# Exploring a minibinder's interface with a biotin attachment protein

The binder covers a surface of strands and loops on a biotin attachment protein from Burkholderiales, where methionines and other nonpolar side chains lie alongside prolines and acidic glutamates. It is a 93-residue minibinder that meets this surface with its third and fourth helices.

Target sequence, possibly one domain of the protein: MKSICAIVSGRVIQCLRLEGDQVQPGDEVLKIESMKMEIPVETEISGCIAKWLVKEGDDVQEGQVVAELS

Starting binder: QRELRRLMRKVRRHIDEEDLKRARDALRELKIASKRGYPRLHRLADRSYRFASKQYDQFQREGATEEELKLLVKVLRSNLRRIEIVAELEFNQ

A model of the two together, with the target as the first chain:
Amino acid sequence: MKSICAIVSGRVIQCLRLEGDQVQPGDEVLKIESMKMEIPVETEISGCIAKWLVKEGDDVQEGQVVAELS
Amino acid sequence: QRELRRLMRKVRRHIDEEDLKRARDALRELKIASKRGYPRLHRLADRSYRFASKQYDQFQREGATEEELKLLVKVLRSNLRRIEIVAELEFNQ
């Protein structure tokens, strides 16, 4: 299974893709707020977003899986 | 390709030195050098440059704690990893 992980601990402020969207390495998929920074999270892999495991407003920890890709 | 790899190493060096001003400037060099021929690398370098520039300017204006500086360094290092991934994919096209 392919997945995208949070790169830092923080709060999800925006999910930029929908389930069903195709993504490629470098695409921005999520924004996390930490210490007043709006941190873009980009995928390192390609695939279709099969399932979001988090939503806007959720707290996440560094390394936490946030999306599953197919 | 050789020049772009050199610039990515320059960015990595300045991030490792925690020299945020020089890291931002090296990202600008990478953005400019990748504009012709490497659109995916260019787009990602540009995004990283804009992020670094915004955060550096904010830190200069408002000050930054040690923890905020460490977070920015971590994010830039993570951004560079993705830049390197995209660059190698584009180099192999």

All structures here are modeled, so every effect on binding is a prediction rather than a measurement. Each mutant is made from, and compared with, the incumbent: the best design so far, initially the starting binder.

## Leu72→Trp

Leu72, on binder helix 4, rests against the target's Met37. Should Leu72→Trp go into the affinity-maturation round?

Prediction: Optional; modeled binding seems unaffected, and the incumbent stays. Tryptophan only grazes Met37. The binder's Phe51 shifts from target Ile39 and Pro40 onto Met37, while its Arg47 gains contacts with target Glu28 and Pro40, so gains may offset losses.

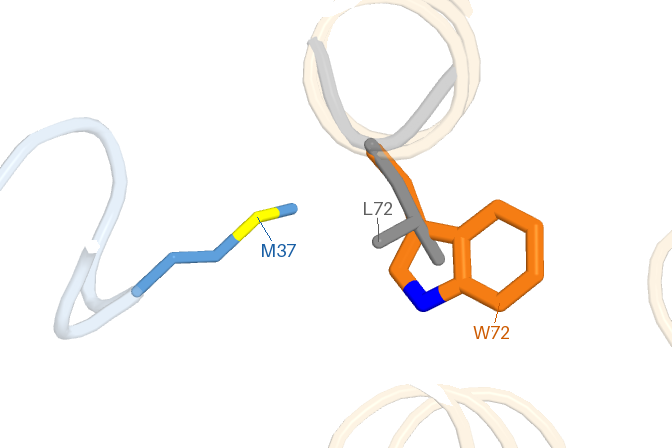
Leu72→Trp beside target Met37, with the old side chain gray, the new one orange and the target's residue blue. The close-ups each come from a single predicted structure, whose polar contacts are dashed; a bond that most other predictions lack is treated as absent in the text.

## Leu44→Tyr

Leu44, on binder helix 3, lies against Gly26 in a target loop. If you tried Leu44→Tyr, what outcome for binding would you anticipate?

Prediction: A steep decline in computed binding. Tyrosine keeps the Gly26 contact and hydrogen-bonds to the target's Asp27 and Pro25 backbone. However, binder Phe51, Ile85 and Val86 lose their respective contacts with target Ile39, Glu44 and Pro25. The larger ring probably disturbs how both helices sit.

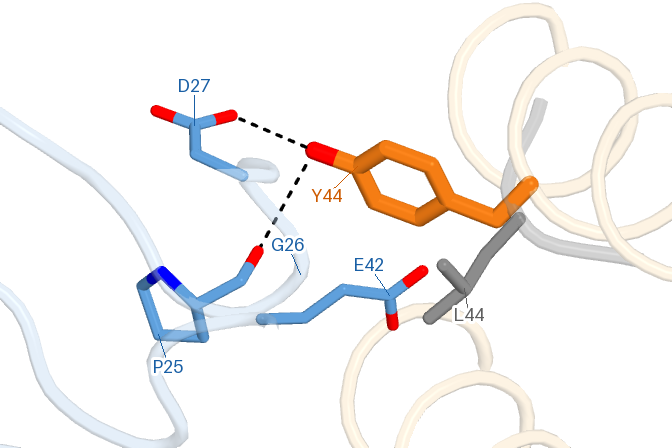
Leu44→Tyr with target Pro25, Gly26, Asp27 and Glu42.

## Arg40→Phe

Arg40, on binder helix 3, hydrogen-bonds to the backbone of target Pro25. Should Arg40→Phe be avoided?

Prediction: Yes, binding is expected to drop. Phenylalanine merely brushes target Gln24. Its side chain cannot donate a hydrogen bond to a backbone carbonyl, which may explain the loss.

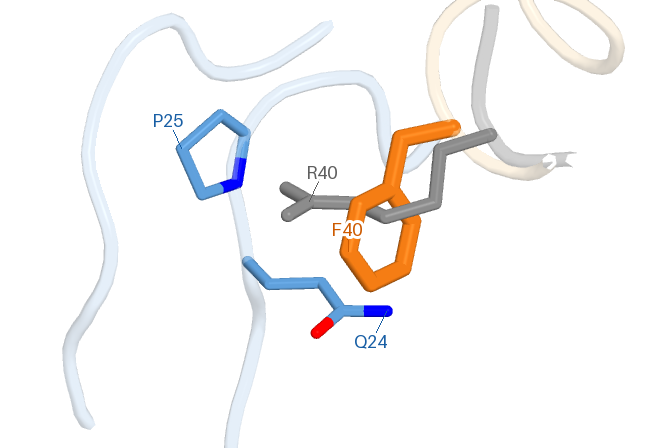
Arg40→Phe near target Gln24 and Pro25.

## Leu72→Met

The binder's Leu72 contacts Met37 on a target strand. Does Leu72→Met belong in the affinity-maturation round?

Prediction: It is optional; predicted binding holds steady, and leucine stays. Methionine makes only glancing contact with Met37, and binder Phe51 and Arg47 rearrange their contacts as they do with tryptophan. This position seems to accept different nonpolar shapes.

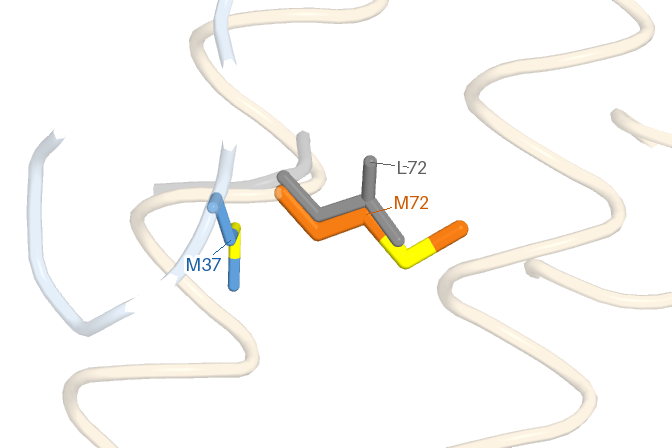
Leu72→Met next to target Met37.

## Leu71→Ala

Leu71, on binder helix 4, nestles among the target's Val8, Ser34, Met35, Met37 and Ile39. What would you expect Leu71→Ala to do to binding?

Prediction: A large decline in modeled binding. Alanine scarcely reaches Met35 and Met37, and binder Phe51 loses target Ile39. A lone methyl group probably leaves this hydrophobic patch underfilled, and added contacts with target Glu28 and Glu62 elsewhere do not compensate.

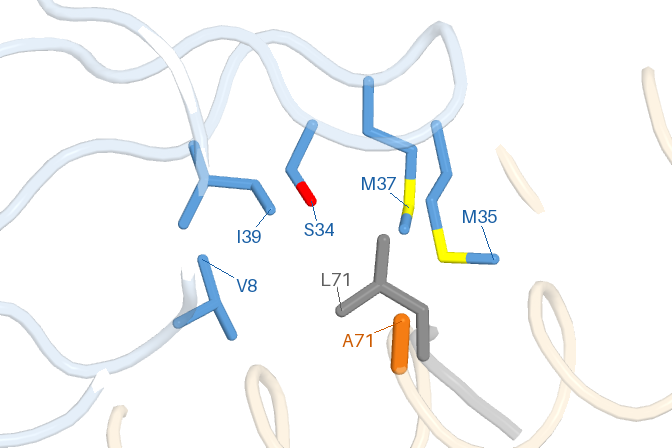
Leu71→Ala among target Val8, Ser34, Met35, Met37 and Ile39.

## Leu72→Asp

The binder's Leu72 presents a hydrocarbon side chain to target Met37. Is Leu72→Asp a change to avoid?

Prediction: Yes, predicted binding drops sharply. The mutant has no reliable modeled placement on the target, so there are no contacts to read. A plausible cause is the cost of stripping water from a charged carboxylate beside a nonpolar surface.

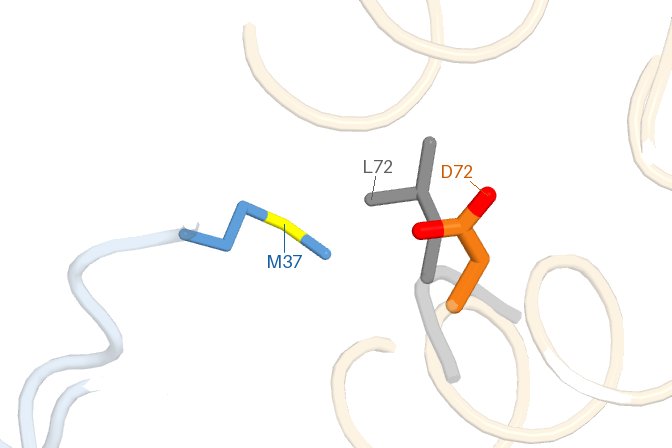
Leu72→Asp with target Met37.

## Arg40→Tyr

The binder's Arg40 reaches a target loop through its hydrogen bond to the Pro25 backbone. Should Arg40→Tyr go forward into affinity maturation?

Prediction: No; it seems to undermine modeled binding. Tyrosine finds no lasting contact with the target. Its hydroxyl can donate a hydrogen bond, but the rigid ring may be unable to place it where flexible arginine reaches.

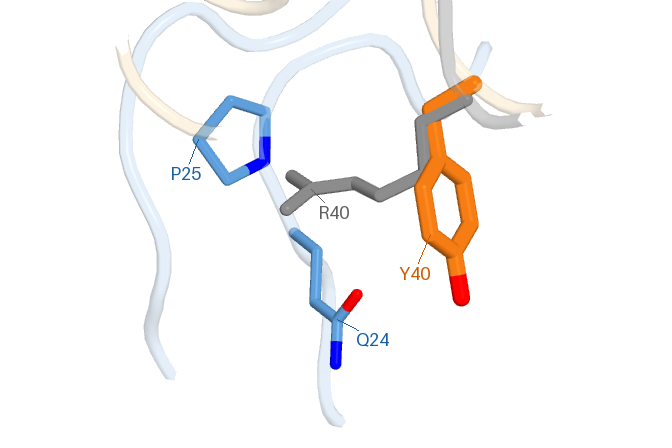
Arg40→Tyr near target Gln24 and Pro25.

## Asn79→His

Asn79, on binder helix 4, only skims the target's Glu42. If you tried Asn79→His, how would you expect binding to respond?

Prediction: With a decline in the model. Histidine settles against target Pro40, while binder Arg82 trades its salt bridge with Glu42 for a hydrogen bond to that residue's backbone. The trade may cost more than the new packing returns.

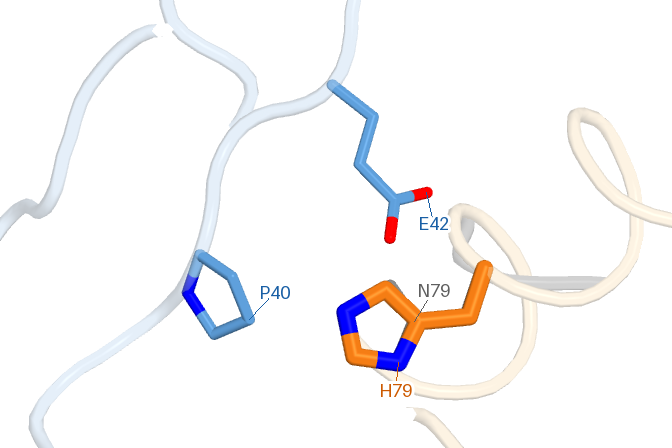
Asn79→His beside target Pro40 and Glu42.

## Arg47→Leu

Arg47, on binder helix 3, hydrogen-bonds to the target's Gly26 backbone and forms a salt bridge with its Glu42. Should Arg47→Leu be avoided?

Prediction: Yes, computed binding falls a long way. Leucine makes neither interaction and just grazes target Glu28 and Glu42. Putting a greasy side chain beside these carboxylates may matter as much as losing arginine's bonds.

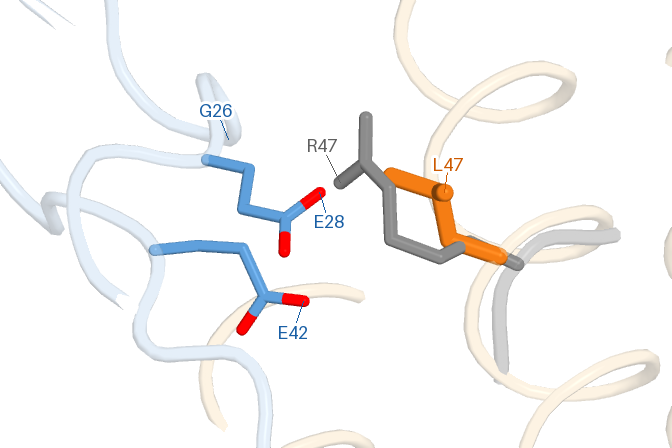
Arg47→Leu with target Gly26, Glu28 and Glu42.

## Val86→Thr

Val86, on binder helix 4, sits against the target's Pro25. Should the affinity-maturation round include Val86→Thr?

Prediction: No; it seems to undermine predicted binding severely. Threonine has only faint contact with target Pro25 and Gly26. It resembles valine in shape but replaces a methyl with a hydroxyl, which probably suits the nonpolar proline ring poorly.

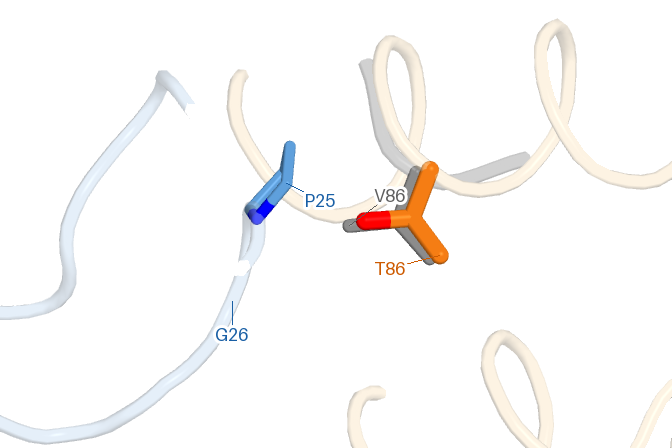
Val86→Thr beside target Pro25 and Gly26.

## Leu71→Tyr

The binder's Leu71 covers the target patch of Val8, Ser34, Met35, Met37 and Ile39. What outcome would you anticipate from Leu71→Tyr?

Prediction: A large decline in computed binding. Tyrosine touches the same residues and adds a hydrogen bond to Ser34. Although binder Arg47 gains contacts, binder Glu68 loses target Met35 and binder Arg40 loses its backbone bond. The ring may be too bulky to fit without shifting the binder.

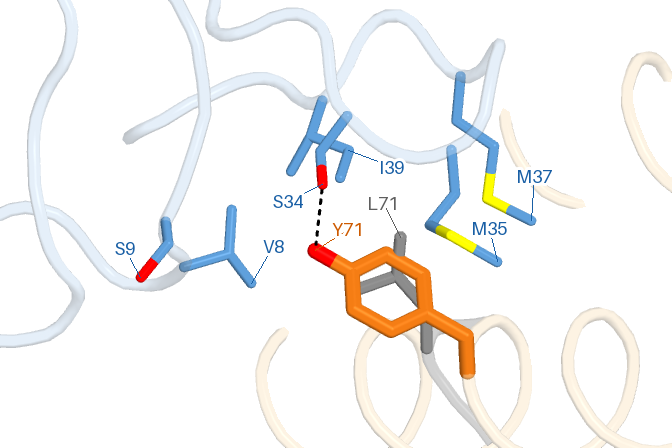
Leu71→Tyr among target Val8, Ser34, Met35, Met37 and Ile39.

## Arg82→Thr

Arg82, on binder helix 4, lies against the target's Glu42 and Glu44 and forms salt bridges with both. Should you steer clear of Arg82→Thr?

Prediction: No, it boosts modeled binding, and this mutant becomes the incumbent. Threonine still touches Glu42 but gives up the salt bridges. Binder Ser78 now meets target Ile7, and binder Lys74 lies closer against target Glu62, suggesting that a shorter side chain lets the helix seat more snugly.

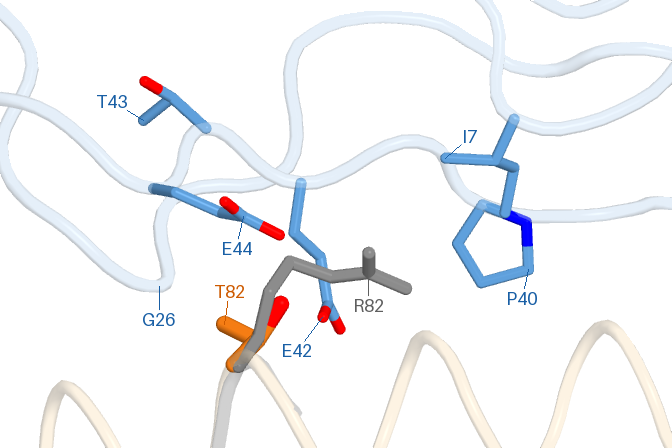
Arg82→Thr with target residues including Ile7, Glu42 and Glu44.

## Asn79→Gln

In the new incumbent, binder Asn79 still only brushes target Glu42. Should Asn79→Gln go into the affinity-maturation round?

Prediction: Yes; it seems to boost predicted binding and joins Thr82 in the incumbent. Glutamine itself hardly touches target Pro40 and Glu42, but binder Thr82 gains a hydrogen bond to Glu42, so the benefit may be indirect. The earlier histidine mutant has Arg82 as its neighbor, which limits comparison between the two.

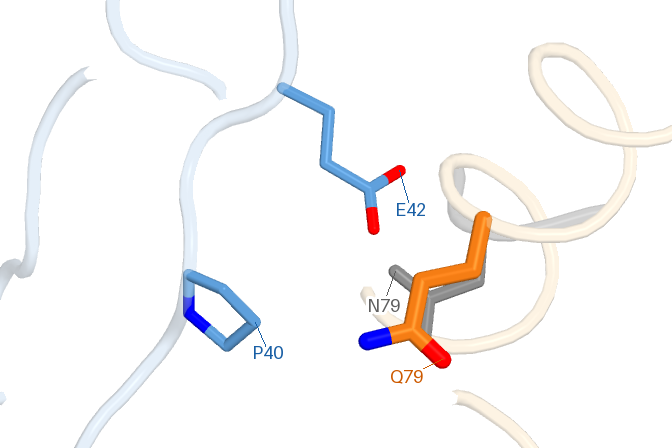
Asn79→Gln beside target Pro40 and Glu42.

## Ser78→His

Ser78, on binder helix 4, touches Ile7 in a target loop. If you tried Ser78→His, what would happen to binding?

Prediction: Essentially no change is expected, so serine stays. Histidine keeps the Ile7 contact, while binder Thr82 loses its hydrogen bond to target Glu42. There appears to be room for a ring, and that bond alone may not be decisive.

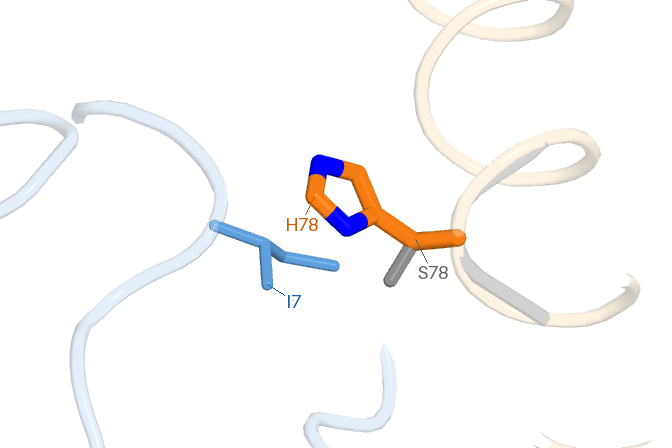
Ser78→His next to target Ile7.

## Gln55→Tyr

Gln55, on binder helix 3, leans on the target's Met37. Should Gln55→Tyr be avoided?

Prediction: No, it boosts computed binding and is carried into the incumbent. Tyrosine keeps the Met37 contact and hydrogen-bonds to the backbone of target Glu38. Among other shifts, binder Phe51 replaces Phe59 against Met37, and binder Arg47 gains a salt bridge with target Glu28. Tyrosine plausibly suits this strand by offering a ring to the methionine and a hydroxyl to the backbone.

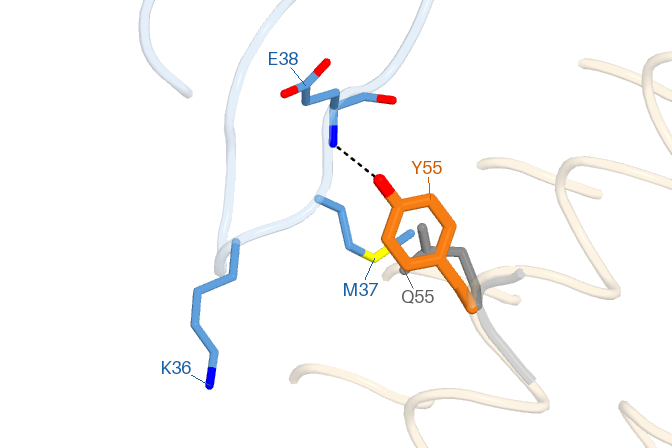
Gln55→Tyr with target Lys36, Met37 and Glu38.

## Leu71→Met

The binder's Leu71 remains in contact with target Val8, Ser34, Met35, Met37 and Ile39. Is Leu71→Met worth taking into affinity maturation?

Prediction: It is optional; modeled binding seems unaffected, and leucine stays. Methionine keeps all these contacts except Ser34, and binder Phe59 takes over from Phe51 at Met37. A flexible nonpolar chain of similar size probably fills the patch about equally well.

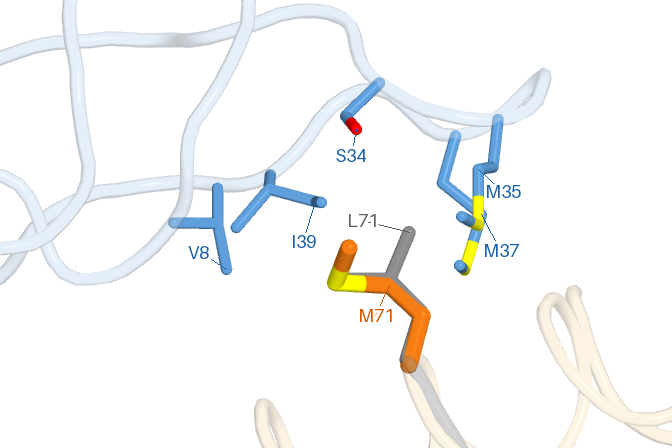
Leu71→Met among target Val8, Ser34, Met35, Met37 and Ile39.

## Arg47→Asn

The binder's Arg47 now pairs with target Glu28 and Glu42 and still bonds to the Gly26 backbone. What outcome for binding would you anticipate from Arg47→Asn?

Prediction: Essentially no change in the model; the incumbent stands. Asparagine holds no consistent target contact, and binder Thr82 loses its hydrogen bond. Binder Arg40 regains its bond to target Pro25, which the incumbent by now lacks. A small polar residue may suit these acidic surroundings better than leucine, though the two mutants come from different incumbents.

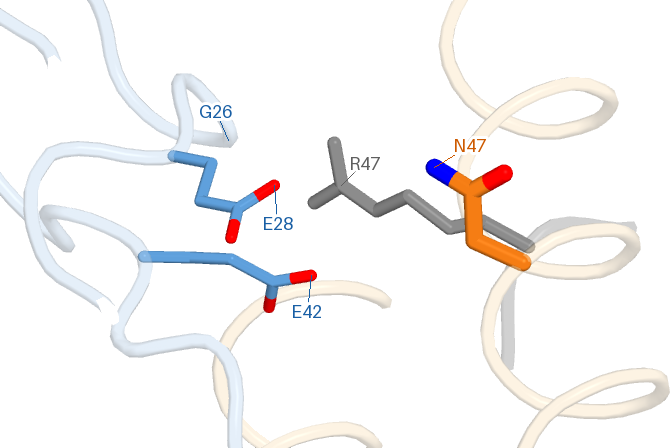
Arg47→Asn with target Gly26, Glu28 and Glu42.

## Lys74→Asn

Lys74, on binder helix 4, lies along target Glu62 and forms a salt bridge with it. Should Lys74→Asn be avoided?

Prediction: Not necessarily; it is predicted to be neutral, and lysine stays. Asparagine makes no persistent contact with the target. The salt bridge may contribute little, as is common when water competes for both charges.

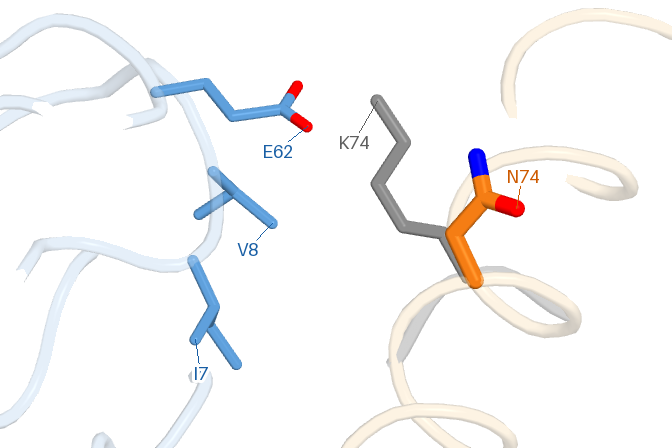
Lys74→Asn near target Ile7, Val8 and Glu62.

## Lys74→Leu

The binder's Lys74 still pairs with Glu62 in a target loop. Should Lys74→Leu enter the affinity-maturation round?

Prediction: Optional; computed binding seems unaffected, and the incumbent is kept. Leucine only skims target Ile7, Val8 and Glu62, apparently too lightly to add useful hydrophobic packing.

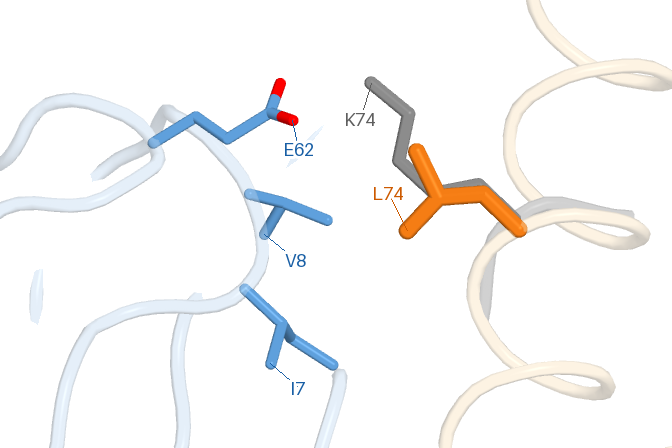
Lys74→Leu near target Ile7, Val8 and Glu62.

## Arg82→Thr, Asn79→Gln and Gln55→Tyr together

The best design overall carries these three changes. It is predicted to bind far better than the starting binder, and its interface is modeled with confidence.

Final binder: QRELRRLMRKVRRHIDEEDLKRARDALRELKIASKRGYPRLHRLADRSYRFASKYYDQFQREGATEEELKLLVKVLRSQLRTIEIVAELEFNQ

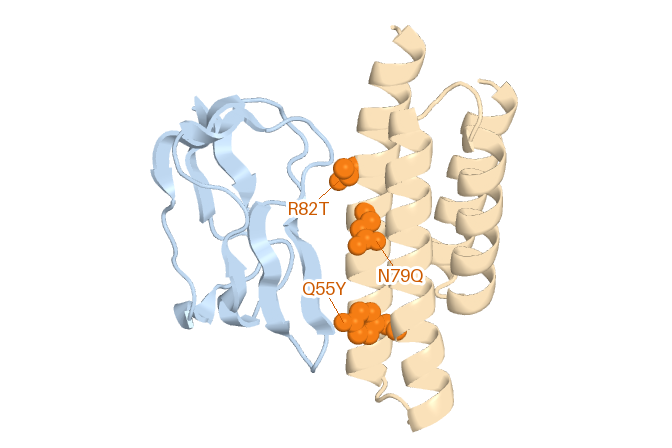
The whole final complex, with the target pale blue, the binder pale orange and the side chains that differ from the start as orange spheres.

## What this target wants from a binder

The predictions favor well-fitted nonpolar cover for the target's patch around Met35, Met37 and Ile39. Binder position 71 does best with leucine or methionine, while alanine appears too small and tyrosine too large. Position 72 accepts leucine, methionine or tryptophan, but aspartate fares very poorly. At position 55, tyrosine is favored, combining packing with a backbone hydrogen bond.

At the target's Pro25 and Gly26 loop, the models favor binder Leu44 over tyrosine, Val86 over threonine, and Arg40 over either aromatic tried, although Arg40 has no steady contact in the final interface.

Near the target's Glu42, they favor binder Thr82 with Gln79 beside it, and a polar residue at position 47, where leucine is best avoided. Binder positions 74 and 78 tolerate the replacements tried. Across this surface, predicted binding seems to depend more on how both helices sit than on any single polar bond: several salt bridges can go without penalty, while an added hydrogen bond does not rescue a side chain that disrupts contacts elsewhere.